# Designing a minibinder for a bacterial DUF1571 domain-containing protein

The site on this bacterial DUF1571 domain-containing protein poses a mixed chemical problem. Phenylalanine, leucine, methionine and proline side chains lie across its strands and loops, next to lysines, asparagines and backbone polar groups. A binder has to cover the nonpolar surface without leaving the polar groups short of partners.

Target sequence: MSIAAKAKDHSTENRVLAVAKEMASAFQSVGDYTCDVETVFYQGGQHGTGYERYRFKFYFKRKKKIRVDFSEPYPGTIVIYSEGKEEATVIPFGFMPGLKFNLSLKNPMVKTPSGQRLDQTDMGYFIDFVFRSLKKIEQEDGELREEREKVTFFLNALDHVNQEKMGKYRIVISKKNWLPIGIERYKLDGTPVESMQIRNYSINTHLDDHLFHPWDRQ

Starting 93-residue minibinder: VRIRLIFDDDVDDEVEEAFIDAMEVFKDRLGDLDLDLTFRPIKADDDDLYFAVKLKGNGKSRKFYFSPEELLDFLDNMTDEELKIFFDFLSRR

Predicted structure:
Amino acid sequence: MSIAAKAKDHSTENRVLAVAKEMASAFQSVGDYTCDVETVFYQGGQHGTGYERYRFKFYFKRKKKIRVDFSEPYPGTIVIYSEGKEEATVIPFGFMPGLKFNLSLKNPMVKTPSGQRLDQTDMGYFIDFVFRSLKKIEQEDGELREEREKVTFFLNALDHVNQEKMGKYRIVISKKNWLPIGIERYKLDGTPVESMQIRNYSINTHLDDHLFHPWDRQ
Amino acid sequence: VRIRLIFDDDVDDEVEEAFIDAMEVFKDRLGDLDLDLTFRPIKADDDDLYFAVKLKGNGKSRKFYFSPEELLDFLDNMTDEELKIFFDFLSRR
């Protein structure tokens, strides 16, 4: 039992690293993307169940430009980050992009309920977090479940938000594009912290730069 | 508009006066709107001071956070009409 168990753990560790390499390689070719995101935060809740739900369309373009179009809880609100800035631009009513204001990236209104800064919310940051975590953690904690169209793997890591507390991650990767489609984070005791579902990736569509400064006239 | 200021702890007189002055600007510029604004000074990370602003109207409640610099910039860069649109619309949503 011990020899077979050890060989199985080594084979699983190699496959987890291979999946992480596929994710990184796939993202290297991404110049821009959009996707639809639903995120639940279990510990920031104002509800009887103790959770907050966010639904939004996410826009990313290299030299890091980020746009978030909220459907829930702030329908019509747009938040924008451009690299090199220490501020985000908030457009509370997307039909009036000239009505806007700036907030520091440290302001709670432009962080997630778990405290993640807007400039760290893209999949490039998350994939880099996974790589850094695999270099630092015990590989025997990596577990893998392969299915026809997706791979699910688990790791223990310092959280991707501020690297302060160890947590457990369950990460679902699409084999179509090798990008995350599900990211779940738990405390070490199994208590849920956040759950993210990502759908409808559109990759390398040459997003118009005006999307990231809609207050300007074209 | 009905404006309240709530201090959880003692603050410097200068800080309290700055909050009162900011509230008077809001009262003048939003005076005819039927809504409640509650200002609460809080300290965030690194002891940075923020105004926690609670908006209540039409059965809805919303909360905002502005540093003093962010609040001044917000007020300086909005016309009276834009400011009314912002707060009136948010009180309905």

All structures and changes in binding described here are predictions, not measurements.

At the start, binder strands 3 and 4 meet the target from Lys106 to Met109. Strand 4 and helix 2 cover the target's Phe101 and Leu103, while helix 3 lies against its Pro92, Phe93, Met96 and Leu99. Each design applies substitutions to the binder that is the running best at that point.

## Lysine 27 to aspartate, phenylalanine 64 to leucine, leucine 90 to serine

Against the starting binder, these three substitutions give better predicted binding. On strand 4, Leu64 packs against the target's Met109 as phenylalanine did, so this contact does not require a ring. On helix 3, Ser90 only grazes the target's Phe93, which leucine rested against. Position 27, in helix 1, has no lasting target contact either way. The contacts do not explain the gain, and all three substitutions carry forward in the new running best.

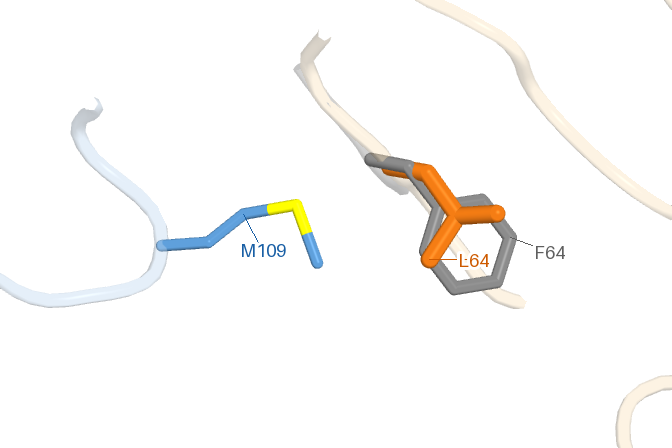
Phenylalanine 64 to leucine beside the target's Met109, with the old side chain gray, the new one orange and target residues blue, as in all close-ups. In every panel, a dashed line is a polar contact in that particular model; some don't hold up in repeat predictions, and the text doesn't count them.

## Isoleucine 6 to arginine, tyrosine 65 to proline, aspartate 76 to asparagine

This set pushes predicted binding sharply downward, leaving no reliable placement on the target. Binder Ile6 and Asp76 have no regular target partners, but Tyr65 packs on the target's Pro108 and Met109 and makes a backbone hydrogen bond to Asn107. Proline lacks an amide hydrogen and fits poorly within strands, which makes it a plausible cause. Arginine in strand 1 could also disturb the fold. None of the substitutions is kept.

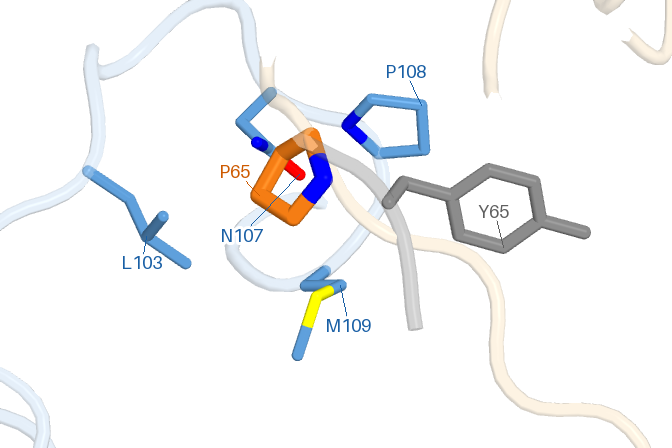
Tyrosine 65 to proline, laid onto the earlier design's pose near the target's Leu103, Asn107, Pro108 and Met109.

## Tyrosine 50 to phenylalanine, phenylalanine 89 to leucine, arginine 93 to glutamine

Introduce these three and the result is an improvement in predicted binding. Phe50, on strand 3, keeps the packing against the target's Asn107 and Pro108, so the hydroxyl appears dispensable. Leu89, on helix 3, stays on the target's Phe93 but gives up Met96. At the binder's end, Gln93 reaches that same phenylalanine, where arginine had no stable contact. No single substitution can take the credit, and all three enter the running best.

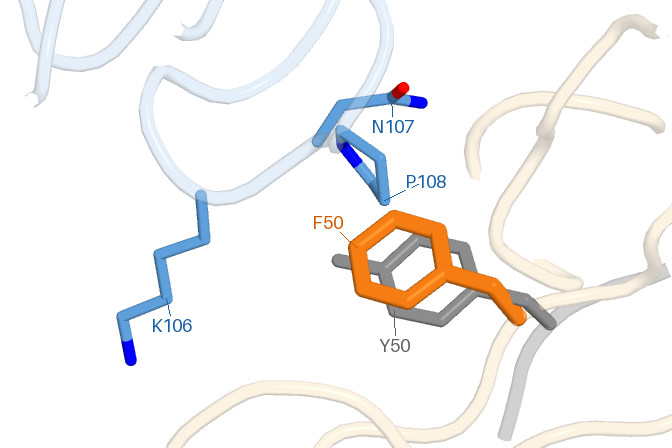
Tyrosine 50 to phenylalanine beside the target's Lys106, Asn107 and Pro108.

## Phenylalanine 50 to aspartate, isoleucine 85 to valine, serine 90 to valine

Judged against the running best, the predicted effect is a large reduction in binding, with no dependable bound arrangement. Aspartate puts a charge where a ring covered the target's Asn107 and Pro108. Valine shortens the side chain that reached from position 85 to the target's Met96 and Leu99, and both new valines are poor helix formers for helix 3. Any of these could contribute, and the set is dropped.

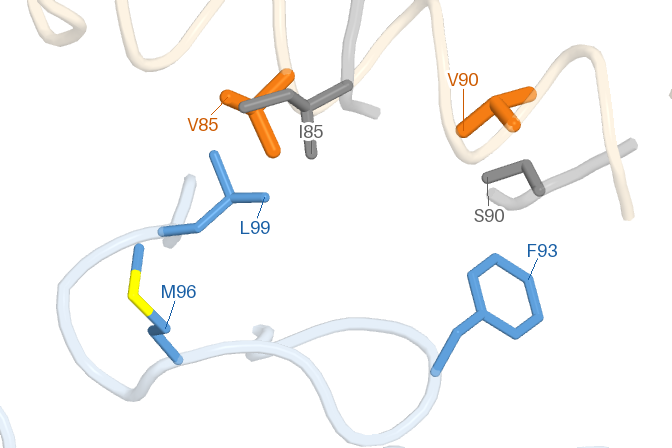
Isoleucine 85 to valine and serine 90 to valine, with the target's Phe93, Met96 and Leu99.

## Aspartate 48 to tyrosine, glutamate 70 to aspartate, phenylalanine 74 to leucine

Relative to the running best, predicted binding deteriorates greatly. On strand 3, Tyr48 replaces a salt bridge to the target's Lys106 with simple packing. On helix 2, the shorter Asp70 still meets the target's Leu103 and hydrogen bonds to Asn107, but loses the packing on Asn107 and the hydrogen bond to the Ser104 backbone. Leu74 remains on the target's Phe101.

Elsewhere, binder Asp73 comes close to the like-charged target Glu87. Binder Ile85 leaves the target's Met96 and Leu99, and Phe86 leaves Phe93, although Glu82 picks up Leu99. The lost polar interactions are reasonable suspects, but neither is tested alone. The running best is unchanged.

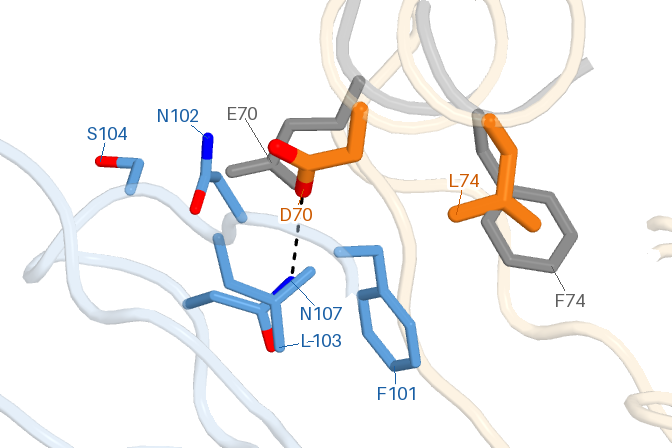
Glutamate 70 to aspartate and phenylalanine 74 to leucine, with the target's Phe101, Asn102, Leu103, Ser104 and Asn107.

## Serine 91 to alanine

This design and the running best are roughly equivalent in predicted binding. Position 91, in helix 3, makes no persistent target contact with either side chain. Alanine generally favors helices, but that brings no evident benefit here, and serine stays.

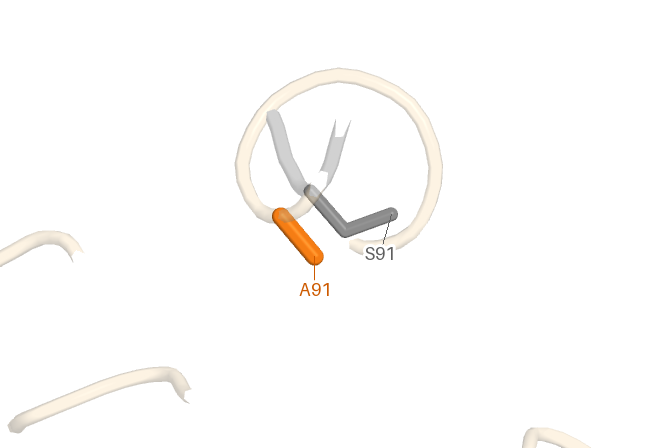
Serine 91 to alanine, with no target residue near enough to draw.

## Phenylalanine 50 to alanine, phenylalanine 74 to tyrosine, isoleucine 85 to leucine

Together these drive predicted binding far downward, and no credible pose emerges. Alanine removes the ring that lay on the target's Asn107 and Pro108. Tyrosine adds a hydroxyl near the nonpolar target Phe101, and leucine reshapes the side chain facing Met96 and Leu99. With separate parts of the interface altered at once, the cause is uncertain. All three are discarded.

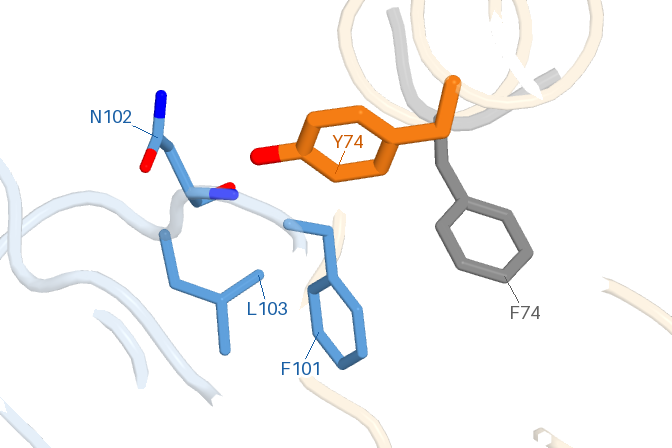
Phenylalanine 74 to tyrosine, laid onto the earlier design's pose near the target's Phe101, Asn102 and Leu103.

## Phenylalanine 50 to asparagine

Make this substitution alone and predicted binding declines. Asn50 no longer packs on the target's Asn107 and hardly reaches Pro108, while binder Phe86 loses the target's Phe93. Aromatic rings stack well against proline, and a small amide probably cannot replace that surface. This reading also fits the designs containing aspartate or alanine here. Phe50 stays.

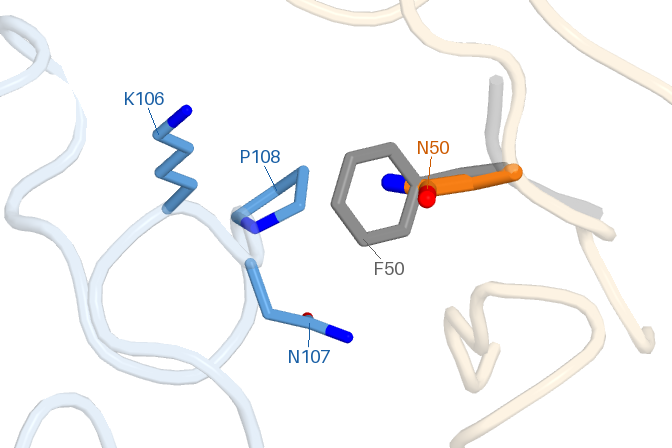
Phenylalanine 50 to asparagine beside the target's Lys106, Asn107 and Pro108.

## Tyrosine 65 to proline, methionine 78 to phenylalanine, leucine 89 to glycine

The predicted effect on binding is a severe reduction, and the binder cannot be placed with confidence. Proline again replaces the strand residue that meets the target's Asn107, Pro108 and Met109. Phenylalanine changes the loop residue lying on the target's Leu99 and Phe101, while glycine removes the side chain on Phe93 and may loosen helix 3. Both designs with Pro65 fare badly, which casts suspicion on it without isolating it. Nothing carries forward.

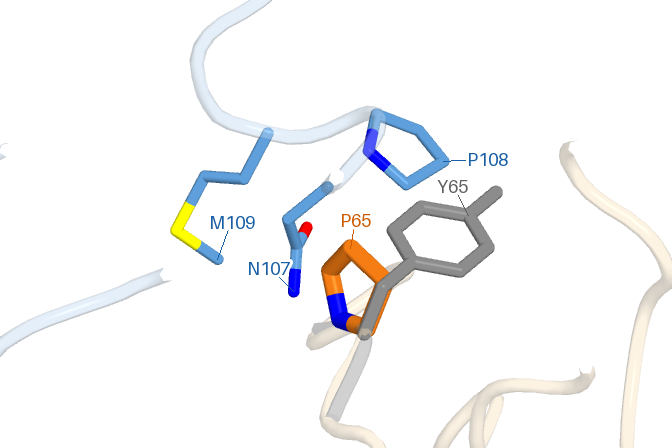
Tyrosine 65 to proline with the target's Asn107, Pro108 and Met109.

## Leucine 89 to glutamate

Predicted binding remains about level with the running best. Glu89 still packs on the target's Phe93, perhaps using its methylene groups while the carboxylate stays in water. Binder Glu70 stops packing on the target's Asn107 with no clear overall cost. Position 89 therefore seems to tolerate a charge, though leucine is retained.

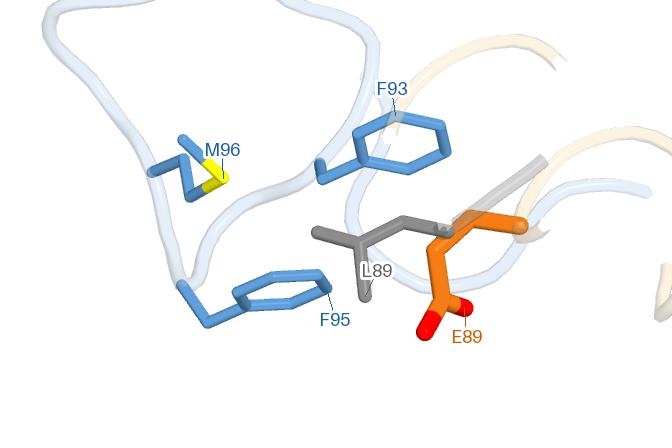
Leucine 89 to glutamate near the target's Phe93, Phe95 and Met96.

## Phenylalanine 86 to leucine

Compared with the running best, predicted binding is worse. From helix 3, Phe86 spans the target's Pro92, Phe93, Leu99 and Phe101, whereas leucine reaches only Pro92 and Phe101. Binder Glu82 gains contact with the target's Leu99, and Glu70 loses its packing on Asn107. In this background, the smaller side chain seems to cover the nonpolar cluster less well, and it is not adopted.

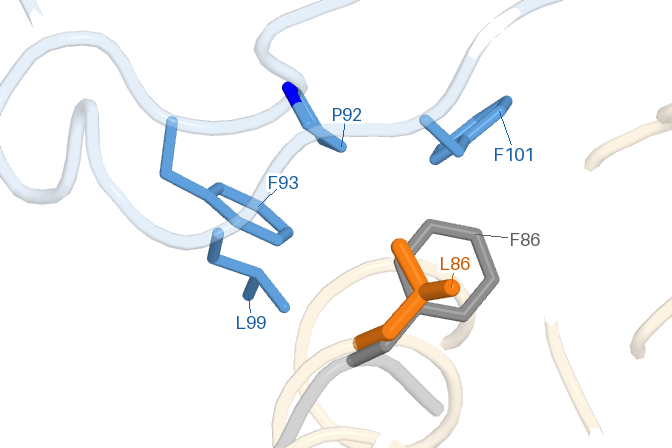
Phenylalanine 86 to leucine among the target's Pro92, Phe93, Leu99 and Phe101.

## Phenylalanine 74 to leucine

On its own, this substitution moves predicted binding upward, and the design becomes the running best. Leu74 packs on the target's Phe101 just as the ring did, and binder Glu70 loses its packing on Asn107. These contacts do not account for the gain, though leucine may fit the space more easily. The result suggests that the earlier loss with Leu74 came from the accompanying Tyr48 and Asp70, or from the combination.

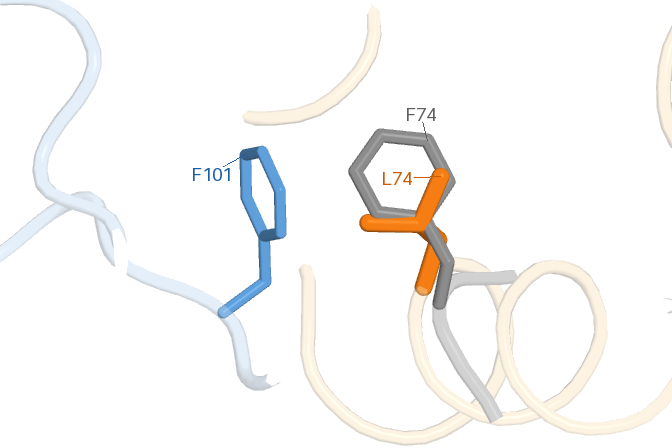
Phenylalanine 74 to leucine against the target's Phe101.

## Methionine 78 to phenylalanine

Introducing this ring gives essentially no shift in predicted binding. From the loop between helices 2 and 3, Phe78 keeps methionine's contacts with the target's Leu99 and Phe101 and adds Lys100. Touching more of the target brings no apparent advantage here, so Met78 remains.

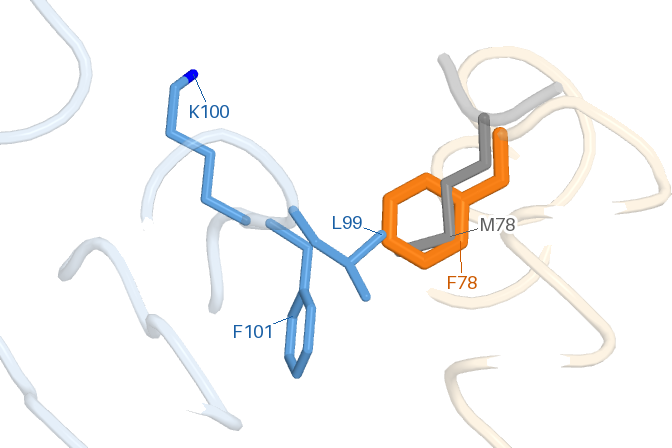
Methionine 78 to phenylalanine beside the target's Leu99, Lys100 and Phe101.

## Phenylalanine 86 to valine

Against the running best, the effect is a reduction in predicted binding. Val86 touches the target's Leu99 but loses Pro92, Phe93 and Phe101. Valine is probably too short to span the cluster, and its branching is less suited to a helix. Phenylalanine is kept.

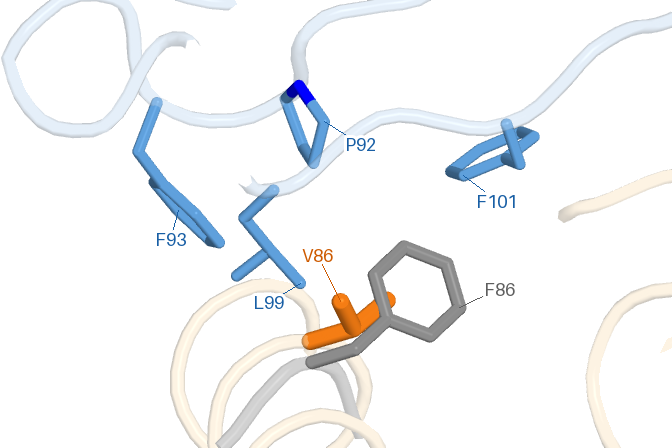
Phenylalanine 86 to valine with the target's Pro92, Phe93, Leu99 and Phe101.

## Alanine 44 to glutamate, lysine 63 to threonine, phenylalanine 86 to leucine

Predicted binding is about unchanged by this combination. Glu44, on strand 2, packs against the target's Pro108, where alanine made no consistent contact. Position 63, on strand 4, has no regular partner before or after. Leu86 again holds the target's Pro92 and Phe101 but loses Phe93. The new Glu44 contact might offset that loss, although Thr63 and the inherited Leu74 also distinguish this design from the earlier one with Leu86. The running best stands.

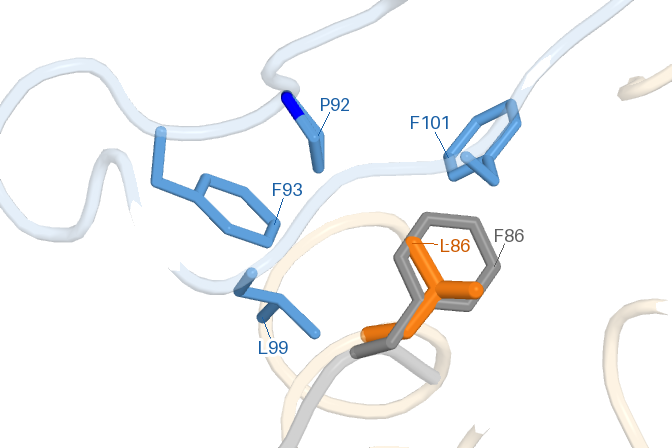
Phenylalanine 86 to leucine near the target's Pro92, Phe93, Leu99 and Phe101.

## The overall best design

The best design is the one made by substituting phenylalanine 74 to leucine alone. It carries Asp27, Phe50, Leu64, Leu74, Leu89, Ser90 and Gln93. Its predicted binding is far better than that of the starting binder, and its interface is modelled with confidence.

Final sequence: VRIRLIFDDDVDDEVEEAFIDAMEVFDDRLGDLDLDLTFRPIKADDDDLFFAVKLKGNGKSRKLYFSPEELLDLLDNMTDEELKIFFDLSSRQ

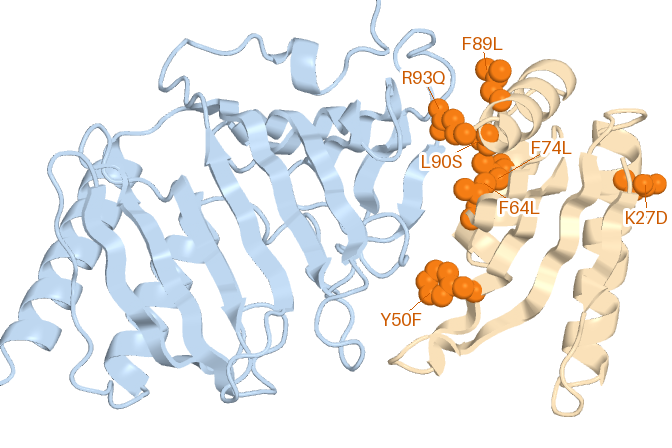
The final complex, with the target pale blue, the binder pale orange and side chains that differ from the start as orange spheres.

## What the target wants from a binder

The predictions favor aromatic rings at binder position 50, against the target's Asn107 and Pro108, and at position 86, across its Pro92, Phe93 and Phe101. Bigger is not always better, since leucine is preferred to phenylalanine at 74 and suffices at 64. Position 78 accepts methionine or phenylalanine, and position 89 leucine or glutamate. Binder Phe66 on the target's Phe101 and Leu103, and Ile85 on Met96, add further nonpolar cover.

The best model also retains three polar anchors. Binder Asp48 pairs with the target's Lys106, Glu70 hydrogen bonds to the Ser104 backbone and Asn107, and the Tyr65 backbone bonds to Asn107.

The predictions argue most directly against a small polar side chain at 50 and against shrinking position 86 on its own. On weaker evidence from combined substitutions, they also disfavor proline in strand 4, losing the charge at 48 and shortening the acid at 70.